Scientist: The target is the thiamine biosynthesis protein ThiS, from an unclassified Candidatus Micrarchaeota organism: MSFKVKLIISNKAVFKRVEKGATVGSVAAETGLNRETFIALLNGGVVHSRERLKSGDELELVRIIYGG

The starting nanobody, numbered sequentially along its chain, is: QVQLVESGGGLVQAGGSLTLSCVASGRISSNTTMGWFRQAPGKEREFVAAIFWSDGDTNYADSVKGRFTISRDDAKNTVYLQMNSLKPEETAVYYCAANTRGISPELPEFADYWGQGTQVTVSS

This is the structural model for those sequences.
């Protein structure tokens, strides 16, 4: 079964269809974005990449940037 | 590989209607998302609408909601954009776009395949 989640990247929203069992980590990898460290906010709460997704979830990927 | 060919562009008066078609060839799967972008002279390409091949769910830019309808014909591998109540500022080249990642392409970096574009001109 697949379902739709909202991805928020750089303050822009896209929608992704994912299969049952998809995780924050697997979905982030499918975006093709840089492997830099992200903070993942699932429905506003910080989560580990192993957290599973459900229909209607909102996943924000916030890039962690350190100054040199 | 996915190839996209648009058609249906032309000249129409403000307030008029036009239907664009995009025929896809190559590998079409349940992970395919198809959609439309447009680019007016001197402006960046902007998202218009998208449809998920798996279930026909849709997304629209706020500027076109209620006036434009995206739809599909699974048997013909074709996506349509019905444009009603057209405004002169909607004059643009309209591009069909697709990806096979199941992502609606509100961001152009998620549009992996592009058509050649079809001109829509809305006269005032």
């Amino acid at each position: 079964m697949s379902f739709k989640v909202k991805l928020i990247i750089s303050n822009k929203a896209v929608f992704k269809r994912v299969e049952k069992g998809a995780t924050v980590g697997s979905v982030a990898a499918e975006t093709g974005l840089n492997r830099e460290t992200f903070i993942a906010l699932l429905n506003g709460g910080v989560v580990h990449s192993r957290e599973r997704l459900k229909s209607g979830d909102e996943l924000e990927l916030v890039r962690i940037i350190y100054g040199g | 590989q996915v190839q996209l060919v648009e058609s249906g562009g032309g000249l129409v008066q403000a307030g008029g209607s036009l239907t664009l078609s995009c025929v896809a060839s190559g590998r079409i799967s349940s992970n395919t998302t198809m959609g439309w972008f447009r680019q007016a002279p001197g402006k960046e390409r902007e998202f218009v609408a998208a449809i998920f091949w798996s279930d026909g769910d849709t997304n629209y830019a706020d500027s076109v909601k209620g006036r434009f309808t995206i739809s599909r014909d699974d048997a013909k591998n074709t996506v349509y954009l019905q444009m009603n109540s057209l405004k002169p500022e909607e004059t643009a080249v309209y591009y069909c776009a697709a990806n096979t990642r199941g992502i609606s392409p509100e961001l152009p970096e998620f549009a992996d395949y592009w058509g050649q574009g079809t001109q829509v001109t809305v006269s005032s």

Colleague: Every structure and binding outcome here comes from computational prediction, not from measurement.

Scientist: The first trial is L107W, in CDR3. What happens?

Colleague: Predicted affinity increases, so W107 is carried forward. Leucine rests against the target's K12 and V14; tryptophan keeps only K12, while the binder's E109 gains a salt bridge to that lysine and its F110 leaves target T31. The broad ring probably suits the hydrocarbon stretch of the lysine side chain.

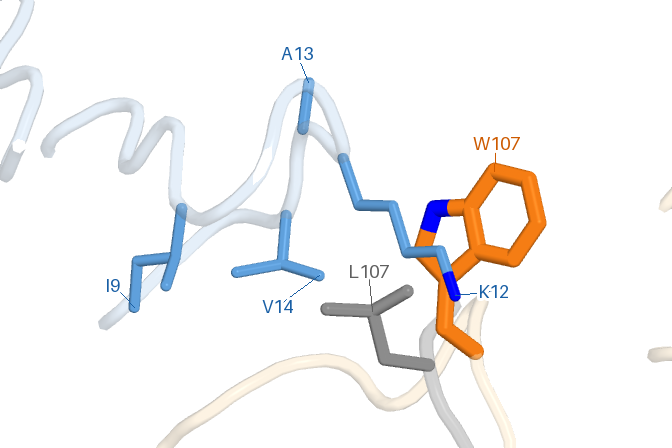
L107W near target I9, K12, A13 and V14, with the old side chain gray, the new one orange and the target's residues blue. Dashes in these pictures mark polar contacts in a single prediction; the discussion ignores those that don't recur across predictions.

Scientist: What about D55Y together with F110Y?

Colleague: The pair is predicted to bind more weakly than the incumbent. In CDR2, Y55 reaches the target's S2 and hydrogen bonds to E19, but gives up aspartate's salt bridge with R17. Y110 keeps target V14 and loses I9. Either replacement could be responsible.

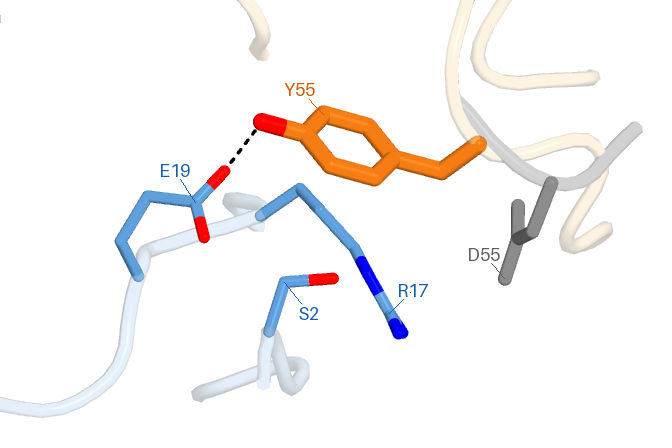
D55Y with target S2, R17 and E19.

Scientist: And F52Q, in CDR2?

Colleague: Predicted affinity decreases. Phenylalanine lies against the target's K4, F15 and R17, and with glutamine no reliable binding arrangement emerges. A flexible, polar side chain presumably cannot substitute for that flat, nonpolar face.

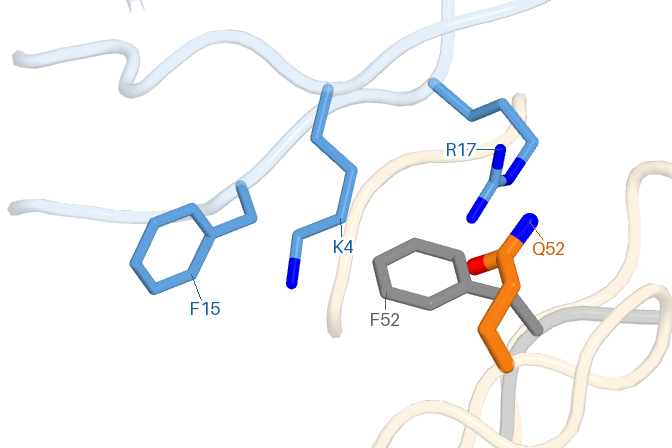
F52Q with target K4, F15 and R17.

Scientist: What does S30Y do in CDR1?

Colleague: Predicted affinity is essentially unchanged, and the incumbent stays. Serine has no lasting contact, and tyrosine's new one with the target's E19 brings no evident benefit.

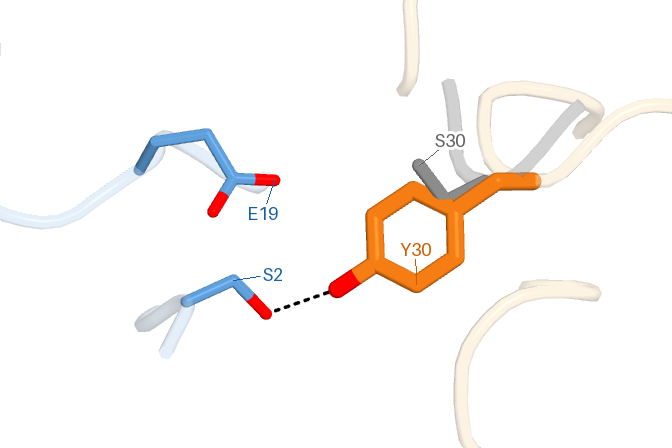
S30Y with target S2 and E19.

Scientist: How does F110L fare?

Colleague: It is predicted to bind more weakly. Phenylalanine covers the target's I9 and V14, whereas the leucine variant cannot be placed with confidence. Being hydrophobic seems insufficient; the ring's reach or shape may matter.

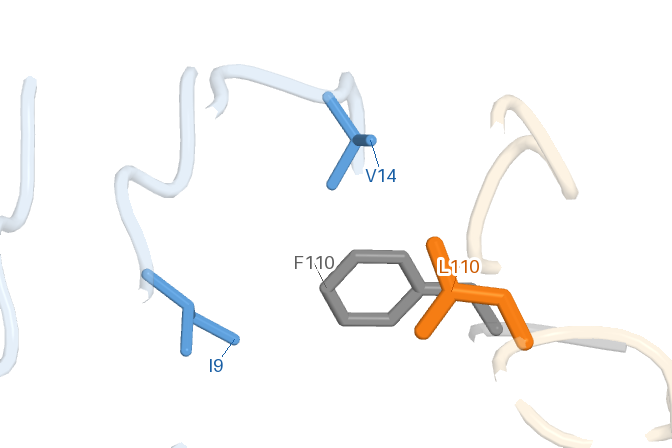
F110L with target I9 and V14.

Scientist: Suppose S30Y is combined with D57K, in CDR2.

Colleague: Predicted affinity falls. Neither new side chain holds a contact, and D57's salt bridge with the target's K4 disappears. Since S30Y alone makes little difference, the likely cause is putting a positive charge near that lysine.

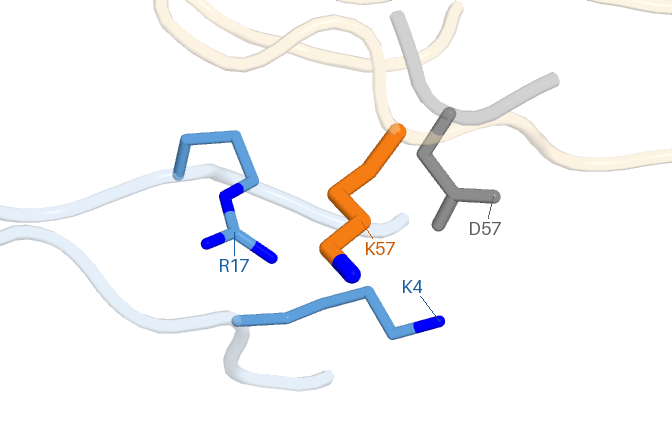
D57K with target K4 and R17.

Scientist: What about S54F in CDR2 with R101K in CDR3?

Colleague: This design is predicted to bind more tightly and becomes the incumbent. S54 only grazes the target's R17, while phenylalanine spreads across S2, K4 and R17. K101 preserves arginine's backbone hydrogen bond to target K16. The binder's S30 and N31 gain hydrogen bonds to R17, as its D55 loses the salt bridge there. The added packing is a plausible explanation, but neither replacement is tested alone.

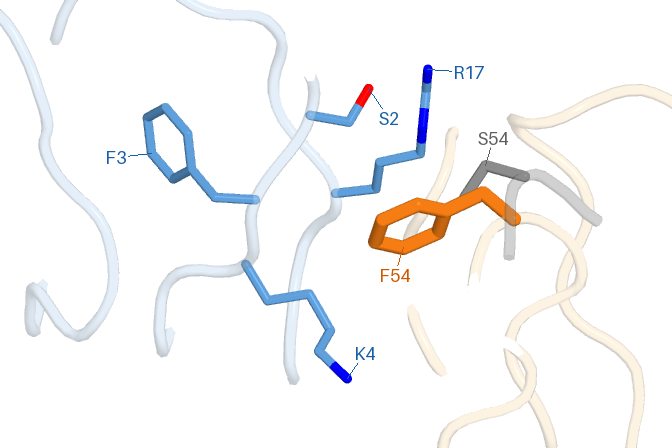
S54F with target S2, F3, K4 and R17.

Scientist: And D55H paired with S104H?

Colleague: Predicted affinity decreases sharply. In the incumbent, D55 now pairs with the target's K4, and S104 in CDR3 hydrogen bonds to the backbone of target F15. With both histidines, no dependable pose is found, and their effects cannot be separated.

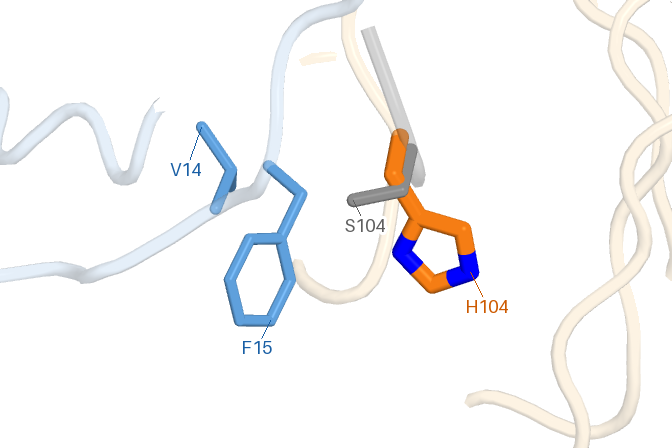
S104H with target V14 and F15.

Scientist: What comes of E106D, in CDR3?

Colleague: It is predicted to bind much more weakly. Glutamate just brushes the target's A13, V14 and F15, and aspartate only the first two. The binder also shifts, and its D57 stops packing against target K4. Such light contacts hardly explain so large a loss; the shorter side chain may disturb the loop.

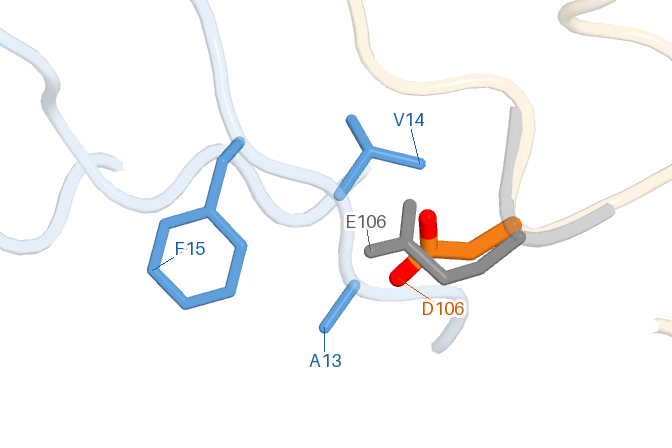
E106D with target A13, V14 and F15.

Scientist: How about K101L?

Colleague: Here predicted affinity drops. The backbone hydrogen bond to the target's K16 survives. The binder's S30 and N31 lose their bonds to target R17, though its D57 gains a salt bridge there. The effect looks indirect, with a long, basic side chain perhaps supporting the surrounding loops better.

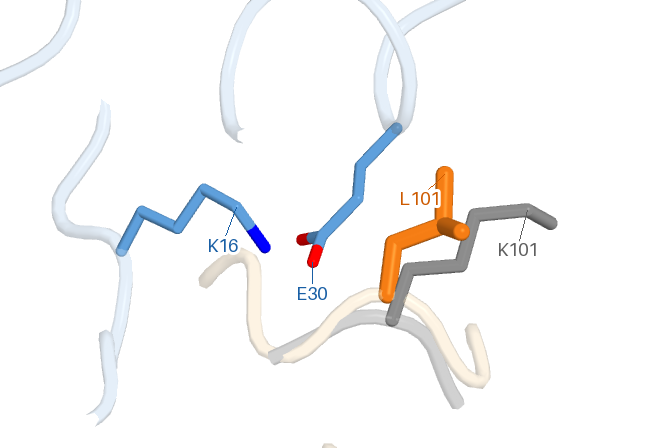
K101L with target K16 and E30.

Scientist: What happens with F54H?

Colleague: Weaker binding is predicted. Of phenylalanine's contacts with the target's S2, K4 and R17, histidine retains just a faint touch on S2. The binder's D55 and D57 also lose contacts with K4, though its N59 gains one. The smaller, more polar ring apparently covers this patch less well.

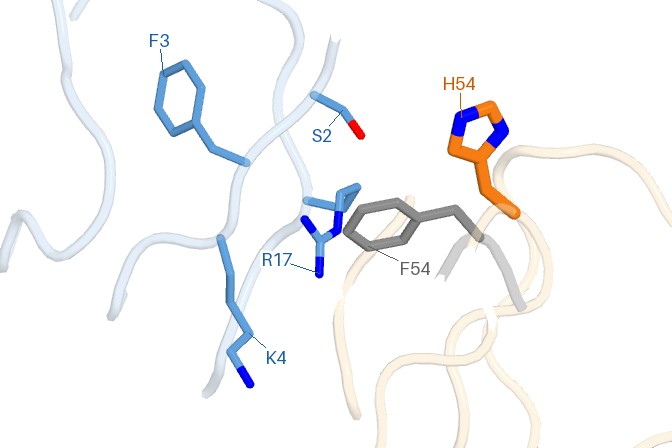
F54H with target S2, F3, K4 and R17.

Scientist: And G102D, in CDR3?

Colleague: Predicted affinity increases, making this the incumbent. Glycine offers only a backbone hydrogen bond to the target's R17. Aspartate keeps it and adds packing and a salt bridge with that arginine, which probably accounts for the gain. Meanwhile the binder's S30 and N31 release R17, and its T58 and N59 hydrogen bond to target K4.

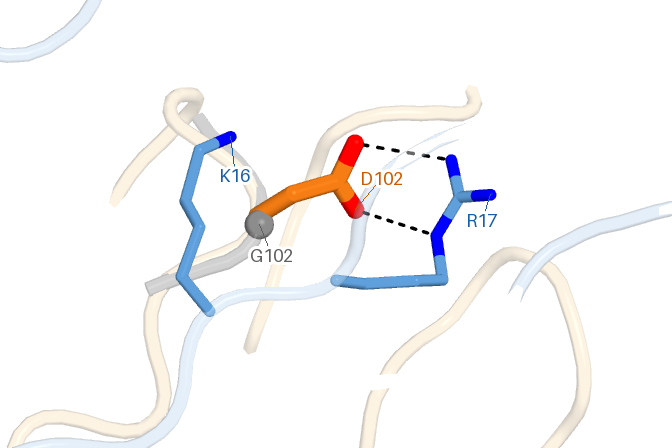
G102D with target K16 and R17.

Scientist: What does F52W give?

Colleague: A design predicted to bind more weakly. Tryptophan keeps the target's K4 and F15 but loses R17. The binder's T58 and N59 lose their bonds to K4, although D55 regains its salt bridge there. Taken with the glutamine result, this suggests the site suits a ring of phenylalanine's size.

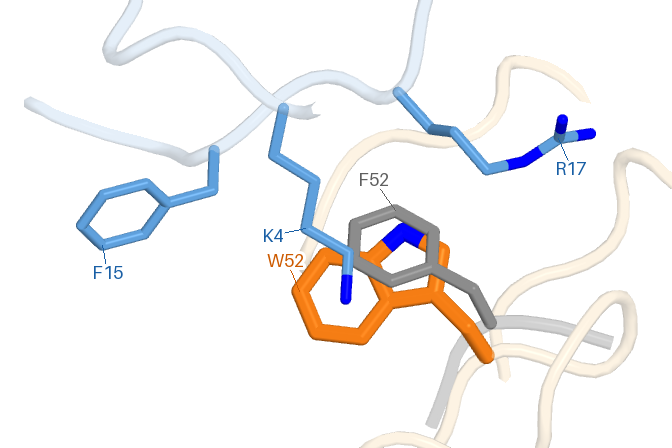
F52W with target K4, F15 and R17.

Scientist: How does P105L do, in CDR3?

Colleague: It is predicted to bind more tightly and takes over as the incumbent. Neither proline nor leucine makes steady contact with the target. Elsewhere, the binder's D55 gains a salt bridge to target K4, and S104 another hydrogen bond to the F15 backbone, while F52 leaves R17 and T58 and N59 release K4. Removing proline may relax the loop, but the contacts don't settle it: F52W gains the same two bonds with the opposite outcome.

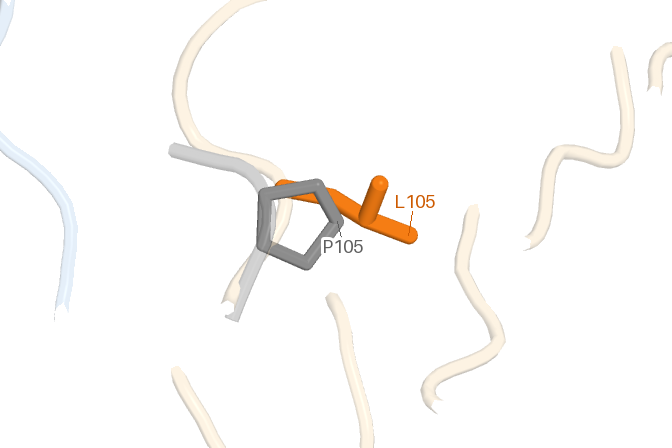
P105L, with no target residue close enough to be drawn.

Scientist: What about D57L?

Colleague: Predicted affinity falls steeply. Leucine still leans on the target's K4 but cannot form aspartate's salt bridge. Along with the D57K trial, that points to a need for negative charge here.

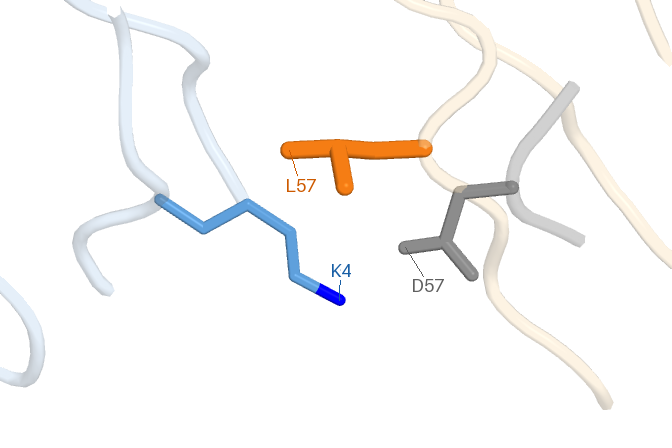
D57L with target K4.

Scientist: And W107E?

Colleague: That is predicted to bind far more weakly. Tryptophan lies along the target's K12 and, in this incumbent, hydrogen bonds to the backbone of A13. Glutamate yields no trustworthy pose. Although an acid could pair with lysine, this position appears to need nonpolar bulk.

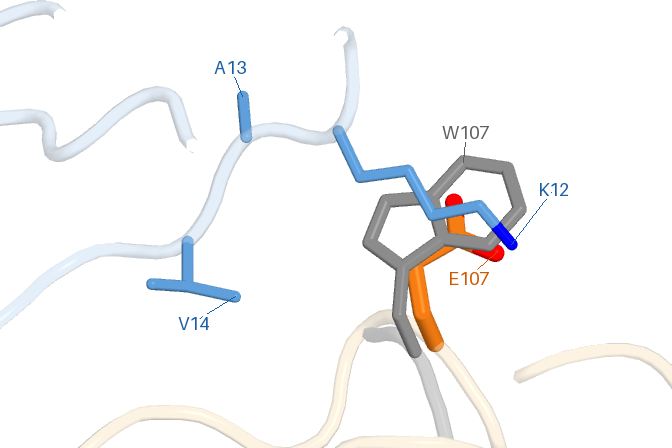
W107E with target K12, A13 and V14.

Scientist: What is the effect of D102S?

Colleague: Predicted affinity decreases. Serine keeps the backbone bond and packing with the target's R17, but loses the salt bridge. The binder's D55 switches from target K4 to R17, apparently without making up for it.

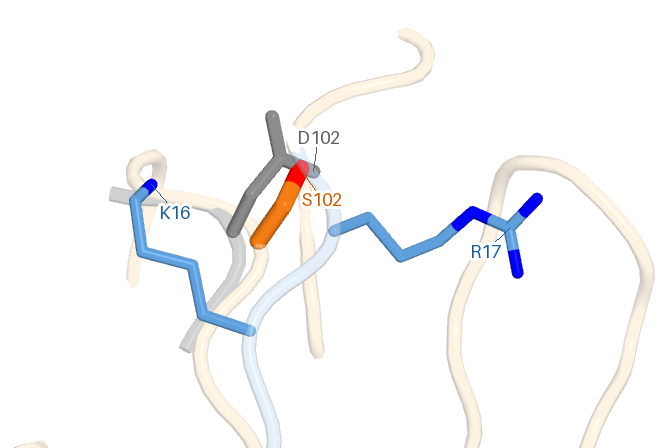
D102S with target K16 and R17.

Scientist: And D102Y?

Colleague: Much weaker binding is predicted. Tyrosine likewise keeps the backbone bond and packing without the salt bridge, and D55 switches partners again. The binder's F54 also loses target R17, so crowding may compound the missing charge.

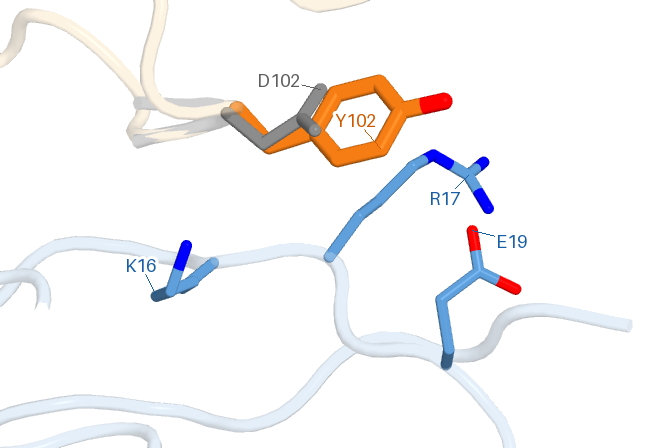
D102Y with target K16, R17 and E19.

Scientist: How does S104L turn out?

Colleague: Predicted affinity decreases greatly. The backbone-to-backbone bond with the target's F15 remains, but leucine has no hydroxyl to make serine's second bond. The binder's F52 gains packing on target F15 and R17, to no avail. A small hydrogen-bonding side chain seems to fit best.

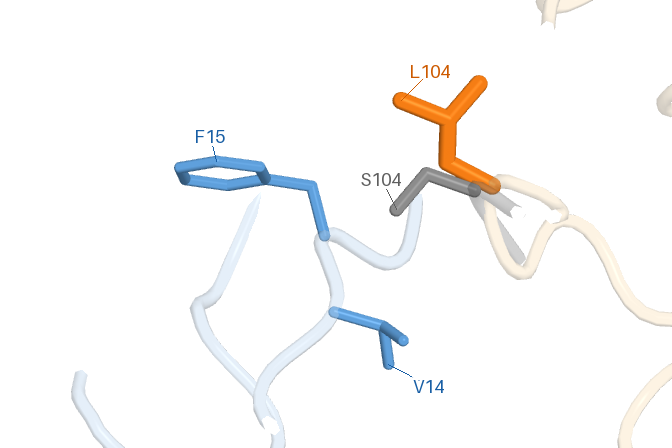
S104L with target V14 and F15.

Scientist: Which design is best overall?

Colleague: The one carrying S54F, R101K, G102D, P105L and L107W. It has a confidently modelled interface and is predicted to bind far more tightly than the starting nanobody: QVQLVESGGGLVQAGGSLTLSCVASGRISSNTTMGWFRQAPGKEREFVAAIFWFDGDTNYADSVKGRFTISRDDAKNTVYLQMNSLKPEETAVYYCAANTKDISLEWPEFADYWGQGTQVTVSS

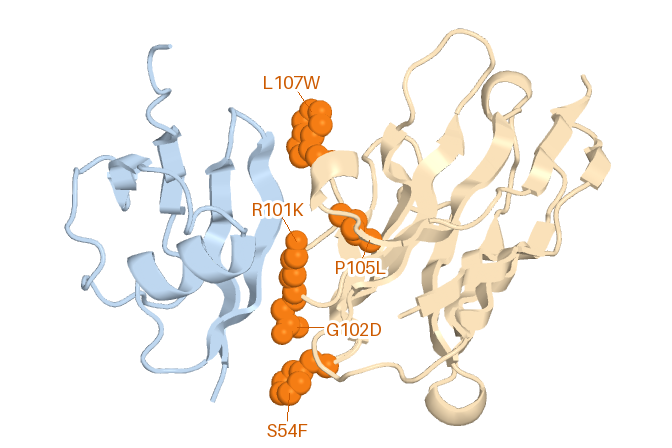
The whole final complex, with the target pale blue, the binder pale orange and the side chains that differ from the start as orange spheres.

Scientist: So what does this target want from a binder?

Colleague: The predictions favor a CDR3 running along the target's strand from K12 to R17, held by backbone hydrogen bonds from binder positions 101, 102 and 104. They favor serine at 104, a basic residue over leucine at 101, leucine over proline at 105, and glutamate over aspartate at 106.

Acids meet the target's positive charges: D102 pairs with R17, D55 and D57 with K4, and E109 with K12. Nonpolar side chains supply the packing: F52 on K4, F54 on R17, W107 on K12, F110 on I9 and V14, and I103, never varied, on V14 and K16.

The predictions argue against removing the charge at 57 or 102, putting bulk at 104, swapping the rings at 52, 54, 107 or 110 for smaller or more polar side chains, and enlarging 52 to tryptophan.